# Redesigning a helical minibinder against a DUF4369 domain

Target, a DUF4369 domain-containing protein from the Bacteroidota/Chlorobiota group: MKKLLFVALLTFIGNSLFAQKTVSTNGTEYYSCSQKNGMTSIPGDYKLTVQYDEKELGFNASGGQRMTSFSTVKKTDKYVIGQNVEGNYAFFDITKKQFYYIDYFMKRYLTTGYGSQSAEIKQNTMKIMDILKKGESQKDAIQYLIKQTEYGF

Starting binder, a 70-residue minibinder: MPTEREERIFEEVFDALDRVHRKEASAGEAIDLSFQHPDVFEDVLEIFSEMKKEGRIDREEVLRRFRERR

A model of the two together, with the target as the first chain:
Amino acid sequence: MKKLLFVALLTFIGNSLFAQKTVSTNGTEYYSCSQKNGMTSIPGDYKLTVQYDEKELGFNASGGQRMTSFSTVKKTDKYVIGQNVEGNYAFFDITKKQFYYIDYFMKRYLTTGYGSQSAEIKQNTMKIMDILKKGESQKDAIQYLIKQTEYGF
Amino acid sequence: MPTEREERIFEEVFDALDRVHRKEASAGEAIDLSFQHPDVFEDVLEIFSEMKKEGRIDREEVLRRFRERR
């Protein structure tokens, strides 16, 4: 009978871990880097809102209820990786509250960064573009971002 | 030449960037547009930034440069 109780307990714990999370932070500038136009930015305050669970990663910067959504590919305690139907990746660093989008397909090679710590976001957005320009994959850019979650502030 | 839809999107993006520039709105609306219309937004943002460095924001000139890219 202990095995049945243990299975029931694990099921309950698993179900509790699927609750959607909402994270909000203030940003003061967002960065965009593309092969076509290089680095550009919009200085100005915004509220980044991110919602995520095991199925979905959502993003909004205007404060409305509508979220731009991605299918969750991987979720850990430190980050969430999402992917849209075109195969482009979104990355949310949970601890630093930083959101990155990588538009690799259709040869736009556009990377955008949003959230807390604008100088770090600028640096990471530029680094991702450098990785893509060297002919490395979106997955190499994602591994770079995973590594940044290991260097806390 | 841009389509009628692209010119309507141009107007929405320009207005959002102009409001941010004049400090009449947060950046959030412009940022959300960058996901909704990434191709148009990228070009308009670059042109808008160029015109800002030139010391003026002129809708007709931004539109003219946008049409040249299309």
């Amino acid at each position: 009978m202990k095995k049945l109780l243990f299975v029931a307990l694990l099921t309950f714990i698993g179900n509790s871990l699927f609750a959607q999370k909402t994270v909000s932070t203030n940003g003061t500038e967002y960065y965009s880097c593309s092969q076509k136009n290089g680095m550009t930015s919009i200085p100005g305050d915004y509220k980044l809102t991110v919602q995520y669970d095991e199925k979905e990663l959502g993003f909004n910067a205007s404060g409305g209820q509508r979220m731009t959504s991605f299918s969750t590919v991987k979720k850990t305690d430190k980050y969430v990786i999402g992917q849209n139907v075109e195969g482009n990746y979104a990355f949310f660093d949970i601890t630093k509250k930083q959101f990155y989008y990588i538009d690799y397909f259709m040869k736009r090679y556009l990377t955008t960064g949003y959230g807390s710590q604008s100088a770090e976001i600028k640096q990471n957005t530029m680094k991702i573009m450098d990785i893509l320009k060297k002919g490395e994959s979106q997955k190499d850019a994602i591994q770079y971002l995973i590594k940044q979650t290991e260097y806390g502030f | 030449m841009p389509t009628e839809r692209e010119e309507r999107i141009f107007e929405e993006v320009f207005d959002a960037l102009d409001r941010v520039h004049r400090k009449e709105a947060s950046a959030g609306e412009a940022i959300d547009l960058s996901f909704q219309h990434p191709d148009v937004f990228e070009d308009v943002l670059e042109i808008f930034s160029e015109m800002k460095k030139e010391g003026r924001i002129d809708r007709e000139e931004v539109l003219r440069r946008f049409r040249e890219r299309r």

## The site

The structures and binding effects described here are computed, not measured; plausible as they are, they remain predictions.

The target offers a surface made mostly of strands. At its center lies an aromatic and greasy patch that includes target residues Y30, Y46, F59, F70, F99, Y101 and Y114. Around it are polar and charged features: the loop residues K36 and N37 on one side, the loop residues A61 and S62 on another, and D103 and R108 on strands.

The binder meets this surface mainly with helices 2 and 3. On helix 2, I31 and F35 fill the aromatic patch, S34 hydrogen-bonds to target Y114, and D32 hydrogen-bonds to S62 and to the backbone of A61 and S62. On helix 3, F41 lies against target Y30, L45 against T40 and I42, E42 hydrogen-bonds to S34 and N37, and D43 forms a salt bridge with K36. L17 on helix 1 adds a contact with I42. Each step below changes the template, the best design so far.

## Helix 2 beside the A61–S62 loop

Step 1 combines D32V+D43W. In the template, D32 on helix 2 hydrogen-bonds to target S62 and to the backbone of A61 and S62, while D43 on helix 3 pairs with the positive charge of K36. The double substitution is predicted to be strongly deleterious, and the template stays. The model gives no reliable placement for either new side chain. A likely reason is that neither valine nor tryptophan can replace an acid's charge, though the two effects are not separated.

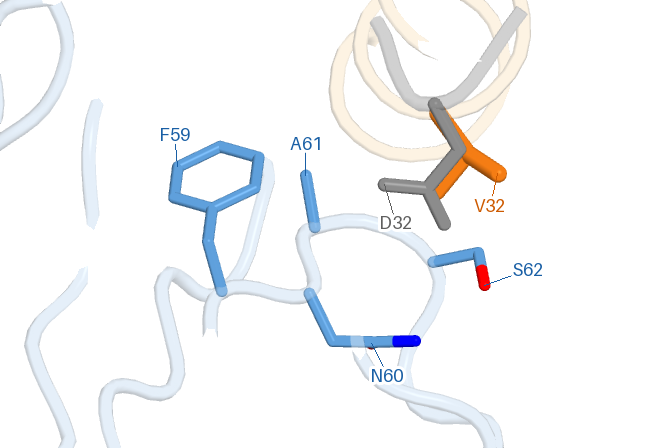
Close-up of D32V laid onto the template's pose, with the old side chain gray, the new one orange and target residues F59, N60, A61 and S62 blue. Only one of the repeated predictions is pictured each time, with dashes for its possible hydrogen bonds; the text goes by what most predictions agree on, which may be fewer bonds.

Step 2 is G28M+K52R. G28, on helix 2, only grazes target D45, Y46, A61 and S62; K52, on helix 3, sits at the edge of P43. Together the substitutions are expected to hurt binding badly, so neither is kept. The new contacts cannot be read with confidence. Since K52R preserves the charge, the bulk that methionine adds beside the loop is the more obvious suspect, but the pair leaves this open.

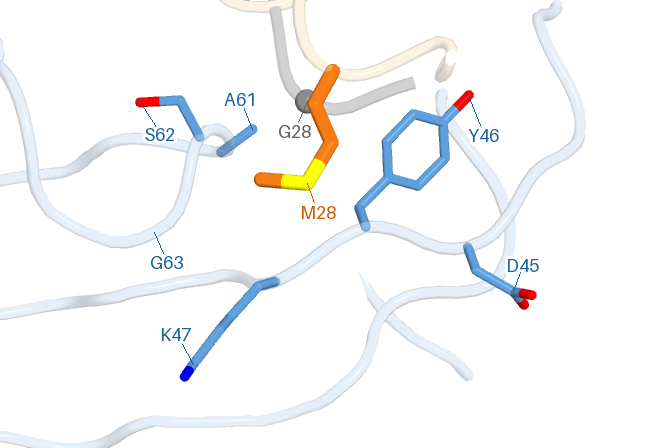
Close-up of G28M with target residues D45, Y46, K47, A61, S62 and G63.

Step 3 returns to the two acids with D32E+D43E. The template's D32 holds the A61–S62 loop and its D43 holds K36; both substitutions keep the negative charge and lengthen the side chain. The prediction is a clear loss, and the template is unchanged. The variant's pose is too uncertain to show which contacts survive. The result suggests that charge alone is not enough, and that side-chain length may matter at one or both positions.

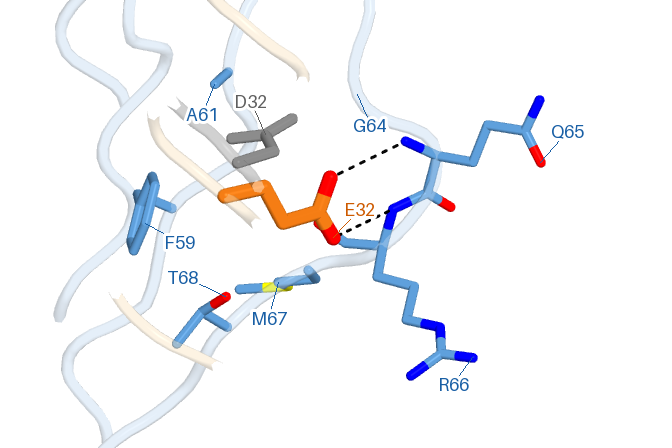
Close-up of D32E, from the pair with D43E, with target residues F59, A61, G64, Q65, R66, M67 and T68.

Step 4 pairs V20L+D32E. V20, on helix 1, lightly touches target I42 and P43, and D32 makes its usual bonds to the A61–S62 loop. This pair, too, is predicted to impair binding, and it is dropped. Its contacts are again unresolved. The longer acid at position 32 may fit the loop less well, but V20L could contribute.

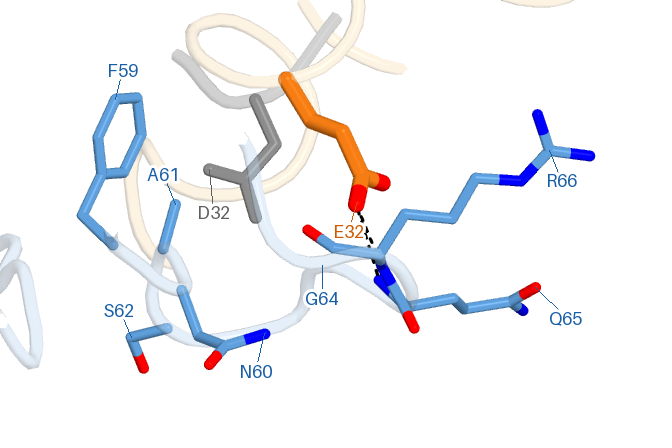
Close-up of D32E, from the pair with V20L, with target residues F59, N60, A61, S62, G64, Q65 and R66.

## The aromatic patch and the start of helix 3

Step 5 makes I31F+E42L. I31, on helix 2, sits among target Y30, Y46, F59, A61 and Y114; E42, on helix 3, hydrogen-bonds to S34 and N37. A large predicted loss follows, and the template stands. No trustworthy pose shows where the new side chains go. Leucine cannot make the hydrogen bonds of E42, which may explain part of the loss; the share due to the larger ring at position 31 is unknown.

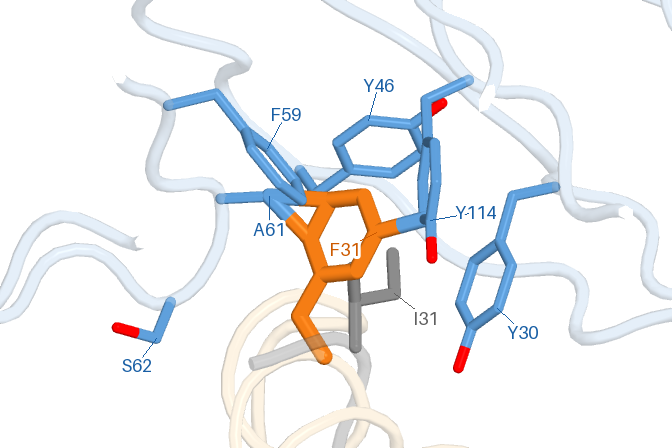
Close-up of I31F with target residues Y30, Y46, F59, A61, S62 and Y114.

Step 6 is a single substitution, D39R. D39 lies on helix 3 and has no steady contact with the target in the template. The change is predicted to be strongly beneficial, and R39 joins the template. It forms a salt bridge with target D103, hydrogen-bonds to the backbone of D103 and R108, and lies against F105. Opposite charges meeting at D103 probably account for much of the gain, despite the nearby positive charge of R108. Elsewhere, D32 now touches N60, and D43 adds contact with K36 and a hydrogen bond to N37.

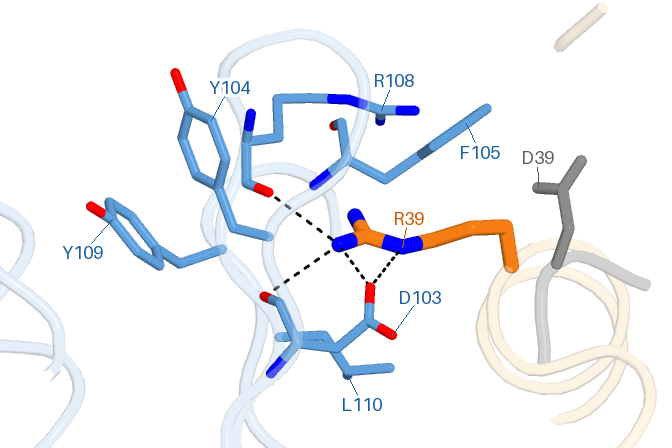
Close-up of D39R with target residues D103, Y104, F105, R108, Y109 and L110.

Step 7 tests E42H on that template, where E42 hydrogen-bonds to target S34 and N37. Binding is predicted to be impaired, so E42 remains. H42 hydrogen-bonds to S32 instead and rests against S32, S34 and L110. Meanwhile, R39 loses its hydrogen bonds to the backbone of D103 and R108. Histidine's new contacts apparently do not make up for the lost acid and the weakened R39 contacts.

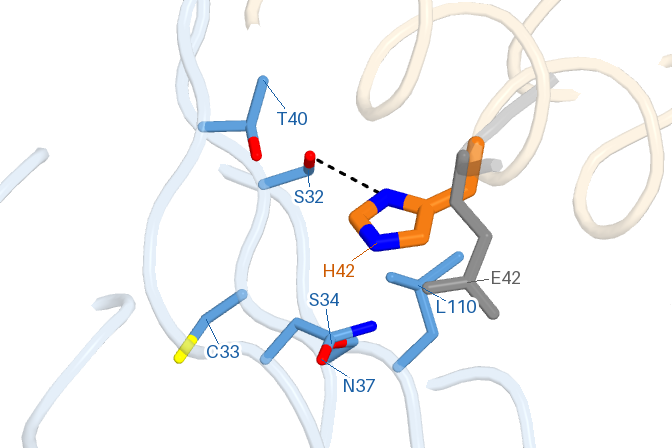
Close-up of E42H with target residues S32, C33, S34, N37, T40 and L110.

Step 8 joins R22K+Q36Y. R22, on helix 1, has no steady target contact, and Q36, at the end of helix 2, only skims target R66. The pair is expected to help, a plain gain, and both K22 and Y36 are carried forward. Neither new residue makes a steady contact of its own. Instead, S34 gains contact with Y30 and a hydrogen bond to Y114, and P38 reaches D103, while A27 loses Y46 and I31 loses F59. The contacts do not show which substitution matters, and any benefit seems to be indirect.

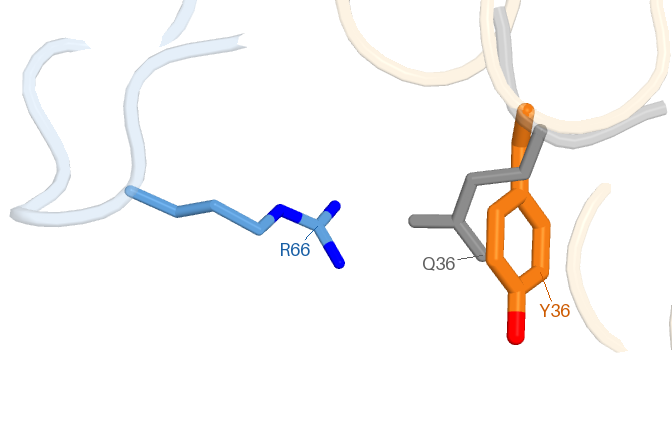
Close-up of Q36Y with target residue R66.

## G28 and L45, on either side of the site

Step 9 places a leucine at the glycine of helix 2: G28L. G28 itself barely meets target D45, Y46, A61 and S62. The substitution is predicted to be severely deleterious, and the glycine is retained. The model cannot place L28 confidently. As with the methionine tried there earlier, the added bulk may be more than this close approach to the target allows.

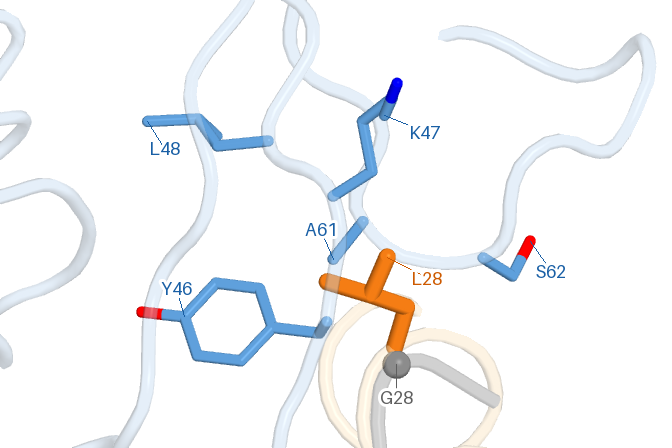
Close-up of G28L laid onto the template's pose, with target residues Y46, K47, L48, A61 and S62.

Step 10 is L45F. On helix 3, L45 now touches target Y30, T40 and I42. Exchanging it for the larger aromatic brings a large predicted loss, and the template holds. F45 keeps T40 and I42 and picks up S41, but gives up Y30. S34 also loses its contacts with Y30 and Y114, and P38 loses D103, while Y36 gains R66. The ring's extra size may disturb the packing around it.

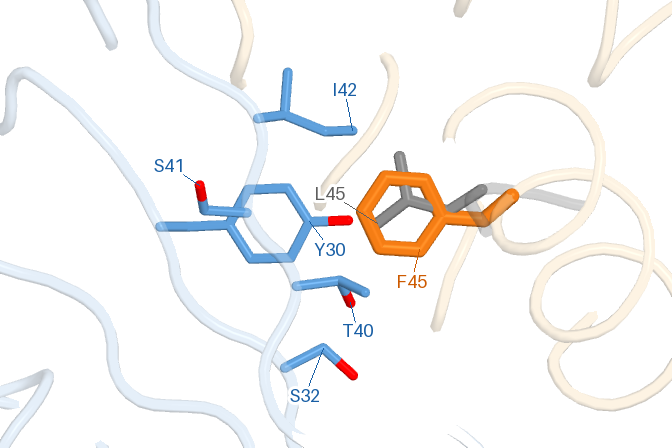
Close-up of L45F with target residues Y30, S32, T40, S41 and I42.

## D32 again, with the far end of helix 4

Step 11 combines D32H+R69N. D32 contacts target N60, A61 and S62, with hydrogen bonds to S62 and to the backbone of A61 and S62; R69, on helix 4, hydrogen-bonds to N37. The outcome is expected to be much worse binding, and neither change is kept. H32 still touches all three loop residues but keeps only the hydrogen bond to the backbone of A61. N69 merely brushes K36, and R39 loses its contacts with R108 and L110. Fewer polar contacts on both substituted residues fit the result, without dividing the blame.

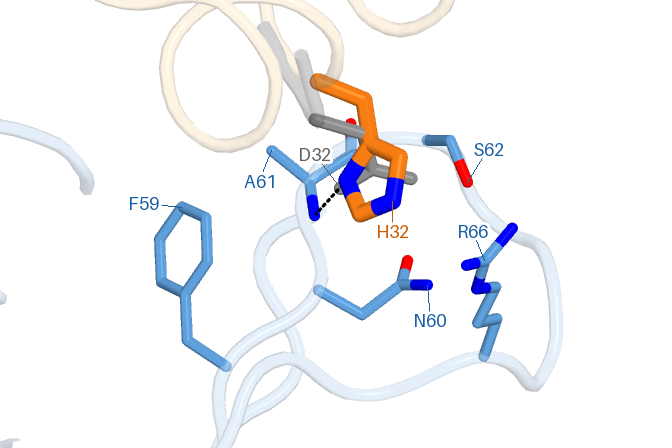
Close-up of D32H with target residues F59, N60, A61, S62 and R66.

## F41 facing Y30, and the D32 loop

Step 12 changes F41M. F41, on helix 3, rests on target Y30 and I42. The substitution is predicted to be deleterious, and the phenylalanine stays. M41 loses Y30 and makes only a slight contact with I42. L45 also loses Y30, and though Y36 gains a hydrogen bond to T68, that does not appear to compensate. The likely cost is the loss of an aromatic ring facing the tyrosine.

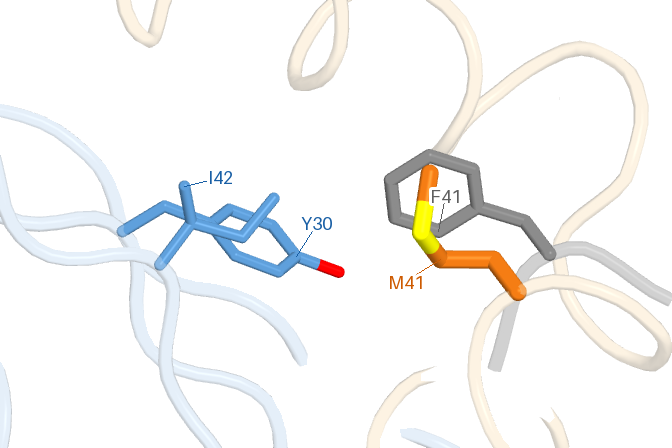
Close-up of F41M with target residues Y30 and I42.

Step 13 pairs D32E+S49E. D32 holds the A61–S62 loop as before, and S49, on helix 3, lightly touches target T40 and S41. Predicted binding falls sharply, so the template is kept. This time the longer acid can be seen: E32 keeps its hydrogen bond to S62 but loses those to the backbone of A61 and S62, along with its contact to N60 and A61. The extra length seems to suit the loop less well, although S49E may share the fault.

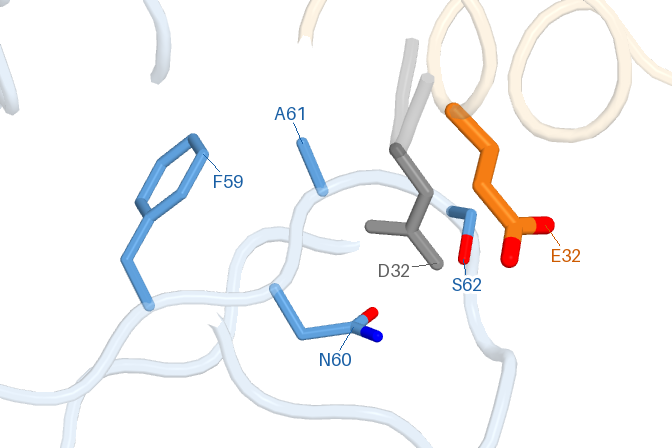
Close-up of D32E, from the pair with S49E, with target residues F59, N60, A61 and S62.

## The edges: L17 and P38

Step 14 puts a glutamine at two positions, L17Q+P38Q. L17, on helix 1, packs against target I42, and P38, at the start of helix 3, touches D103. The pair is predicted to hurt binding strongly, and both original residues remain. Q38 in fact gains a hydrogen bond to Y101 and contact with L110. Q17, however, has no steady contact, S34 loses Y30 and Y114, and R39 loses L110. Replacing a greasy side chain with a polar one next to I42 may be costly, but the pair does not isolate it.

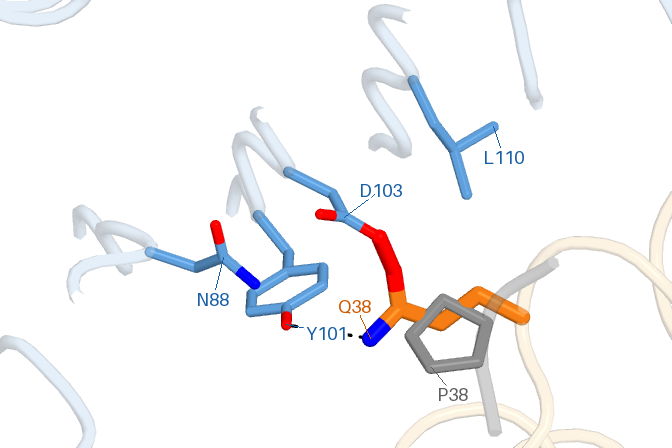
Close-up of P38Q with target residues N88, Y101, D103 and L110.

## L45, F41 and their neighbors

Step 15 is L45H, at the leucine that touches target Y30, T40 and I42. It is expected to weaken binding, and L45 is retained. H45 contacts T40, S41 and I42 and even hydrogen-bonds to the backbone of S41, but, like the phenylalanine tried here, it loses Y30. R39 also loses L110. The new polar bond seems a poor trade for leucine's greasy contact.

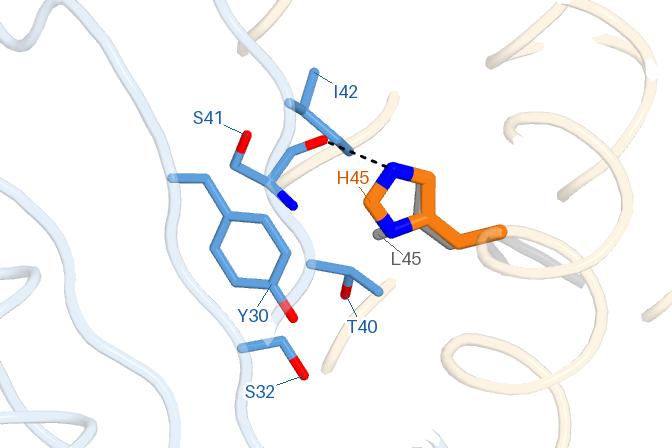
Close-up of L45H with target residues Y30, S32, T40, S41 and I42.

Step 16 is F41L, which keeps a greasy side chain against target Y30 and I42 but removes the ring. There is again a predicted loss, and the template is unchanged. L41 grazes both residues only weakly, and L45 loses Y30. New contacts from I31 to I42 and from P38 to L110 do not offset this. As with methionine, the missing aromatic surface is the likeliest reason.

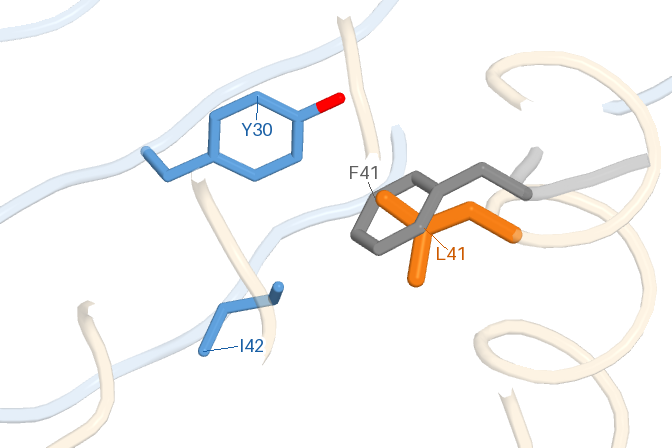
Close-up of F41L with target residues Y30 and I42.

## The center of helix 2, and E42

Step 17 combines D32L+F35M. D32 binds the A61–S62 loop, and F35 sits deep in the aromatic patch, touching target F59, T68, F70, F99, Y101 and Y114. The pair is predicted to be highly deleterious and is not kept. The model offers no dependable view of the new contacts. Losing an acid and an aromatic ring together gives two plausible causes that cannot be told apart.

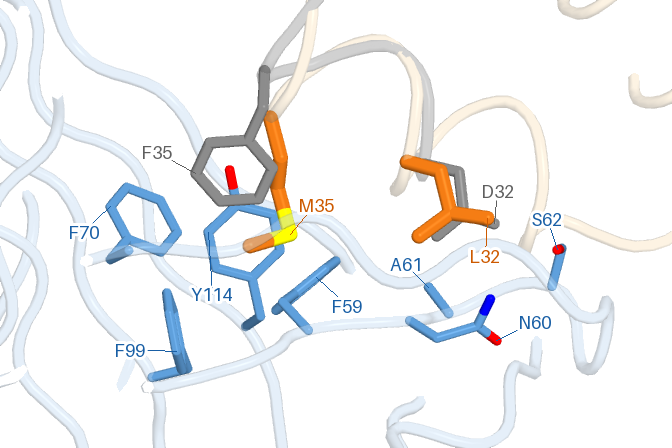
Close-up of D32L and F35M laid onto the template's pose, with target residues F59, N60, A61, S62, F70, F99 and Y114.

Step 18 is E42M. E42 hydrogen-bonds to target S34 and N37 and lies against N37 and L110. Its replacement is predicted to impair binding severely, so the glutamate stays. M42 touches S32 and L110 but cannot replace the acid's hydrogen bonds. E46 takes up bonds to S34 and N37, yet D43 loses its contacts with K36 and N37. An uncharged, greasy side chain seems ill suited to this polar stretch.

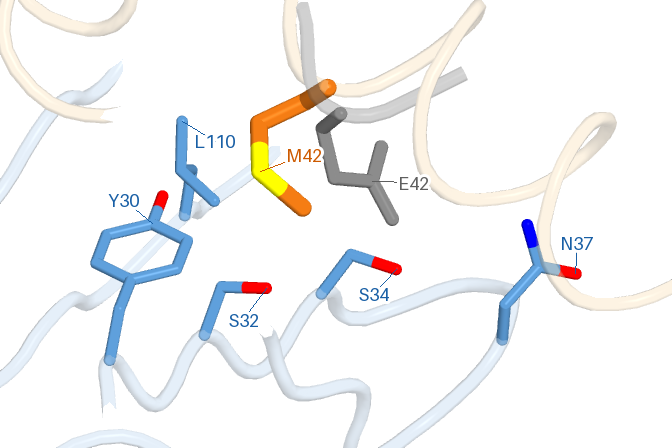
Close-up of E42M with target residues Y30, S32, S34, N37 and L110.

## The final complex

The best design is the template from step 8. It carries three substitutions relative to the start, R22K, Q36Y and D39R, and its predicted binding is much better.

Final binder: MPTEREERIFEEVFDALDRVHKKEASAGEAIDLSFYHPRVFEDVLEIFSEMKKEGRIDREEVLRRFRERR

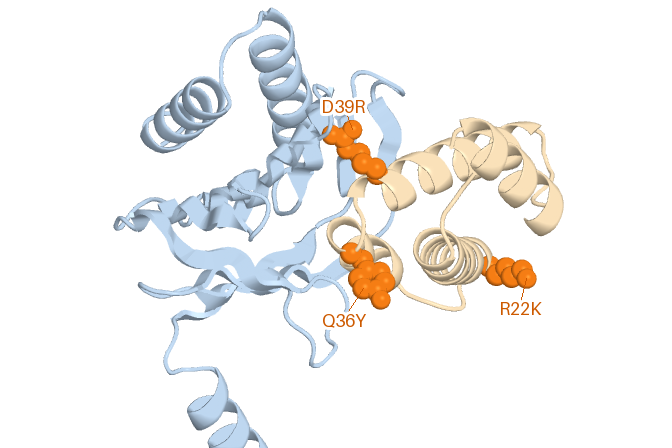
The whole final complex, with the target pale blue, the binder pale orange and the side chains that differ from the start shown as orange spheres.

## What this target wants from a binder

The predictions favor a greasy core with well-placed charges around it. At position 41 they favor an aromatic ring facing target Y30: methionine and leucine, each tried alone, both lose. At position 45 they favor leucine, since phenylalanine and histidine both give up Y30 and score as losses. F35 and I31 fill the aromatic patch, but each was changed only alongside another residue, so their individual importance is inferred from their contacts.

Around that core, the clearest gain comes from a positive side chain at position 39, where arginine meets target D103. At position 42 the predictions favor glutamate, which reaches S34 and N37; histidine and methionine each lose on their own. At position 32 a short acid looks best for the A61–S62 loop. Valine, glutamate, histidine and leucine all appear in losing designs, but always with a second substitution, so this lesson is strong rather than proven. D43 suits the positive K36, with the same caution.

Bulk is best avoided at position 28, where leucine alone is predicted to be very harmful and methionine, in a pair, points the same way. A polar residue at position 17, beside I42, also looks risky, though it was tested only together with P38Q. Finally, the gain from R22K+Q36Y is a reminder that substitutions without steady target contacts can still matter, even when the contacts do not explain how.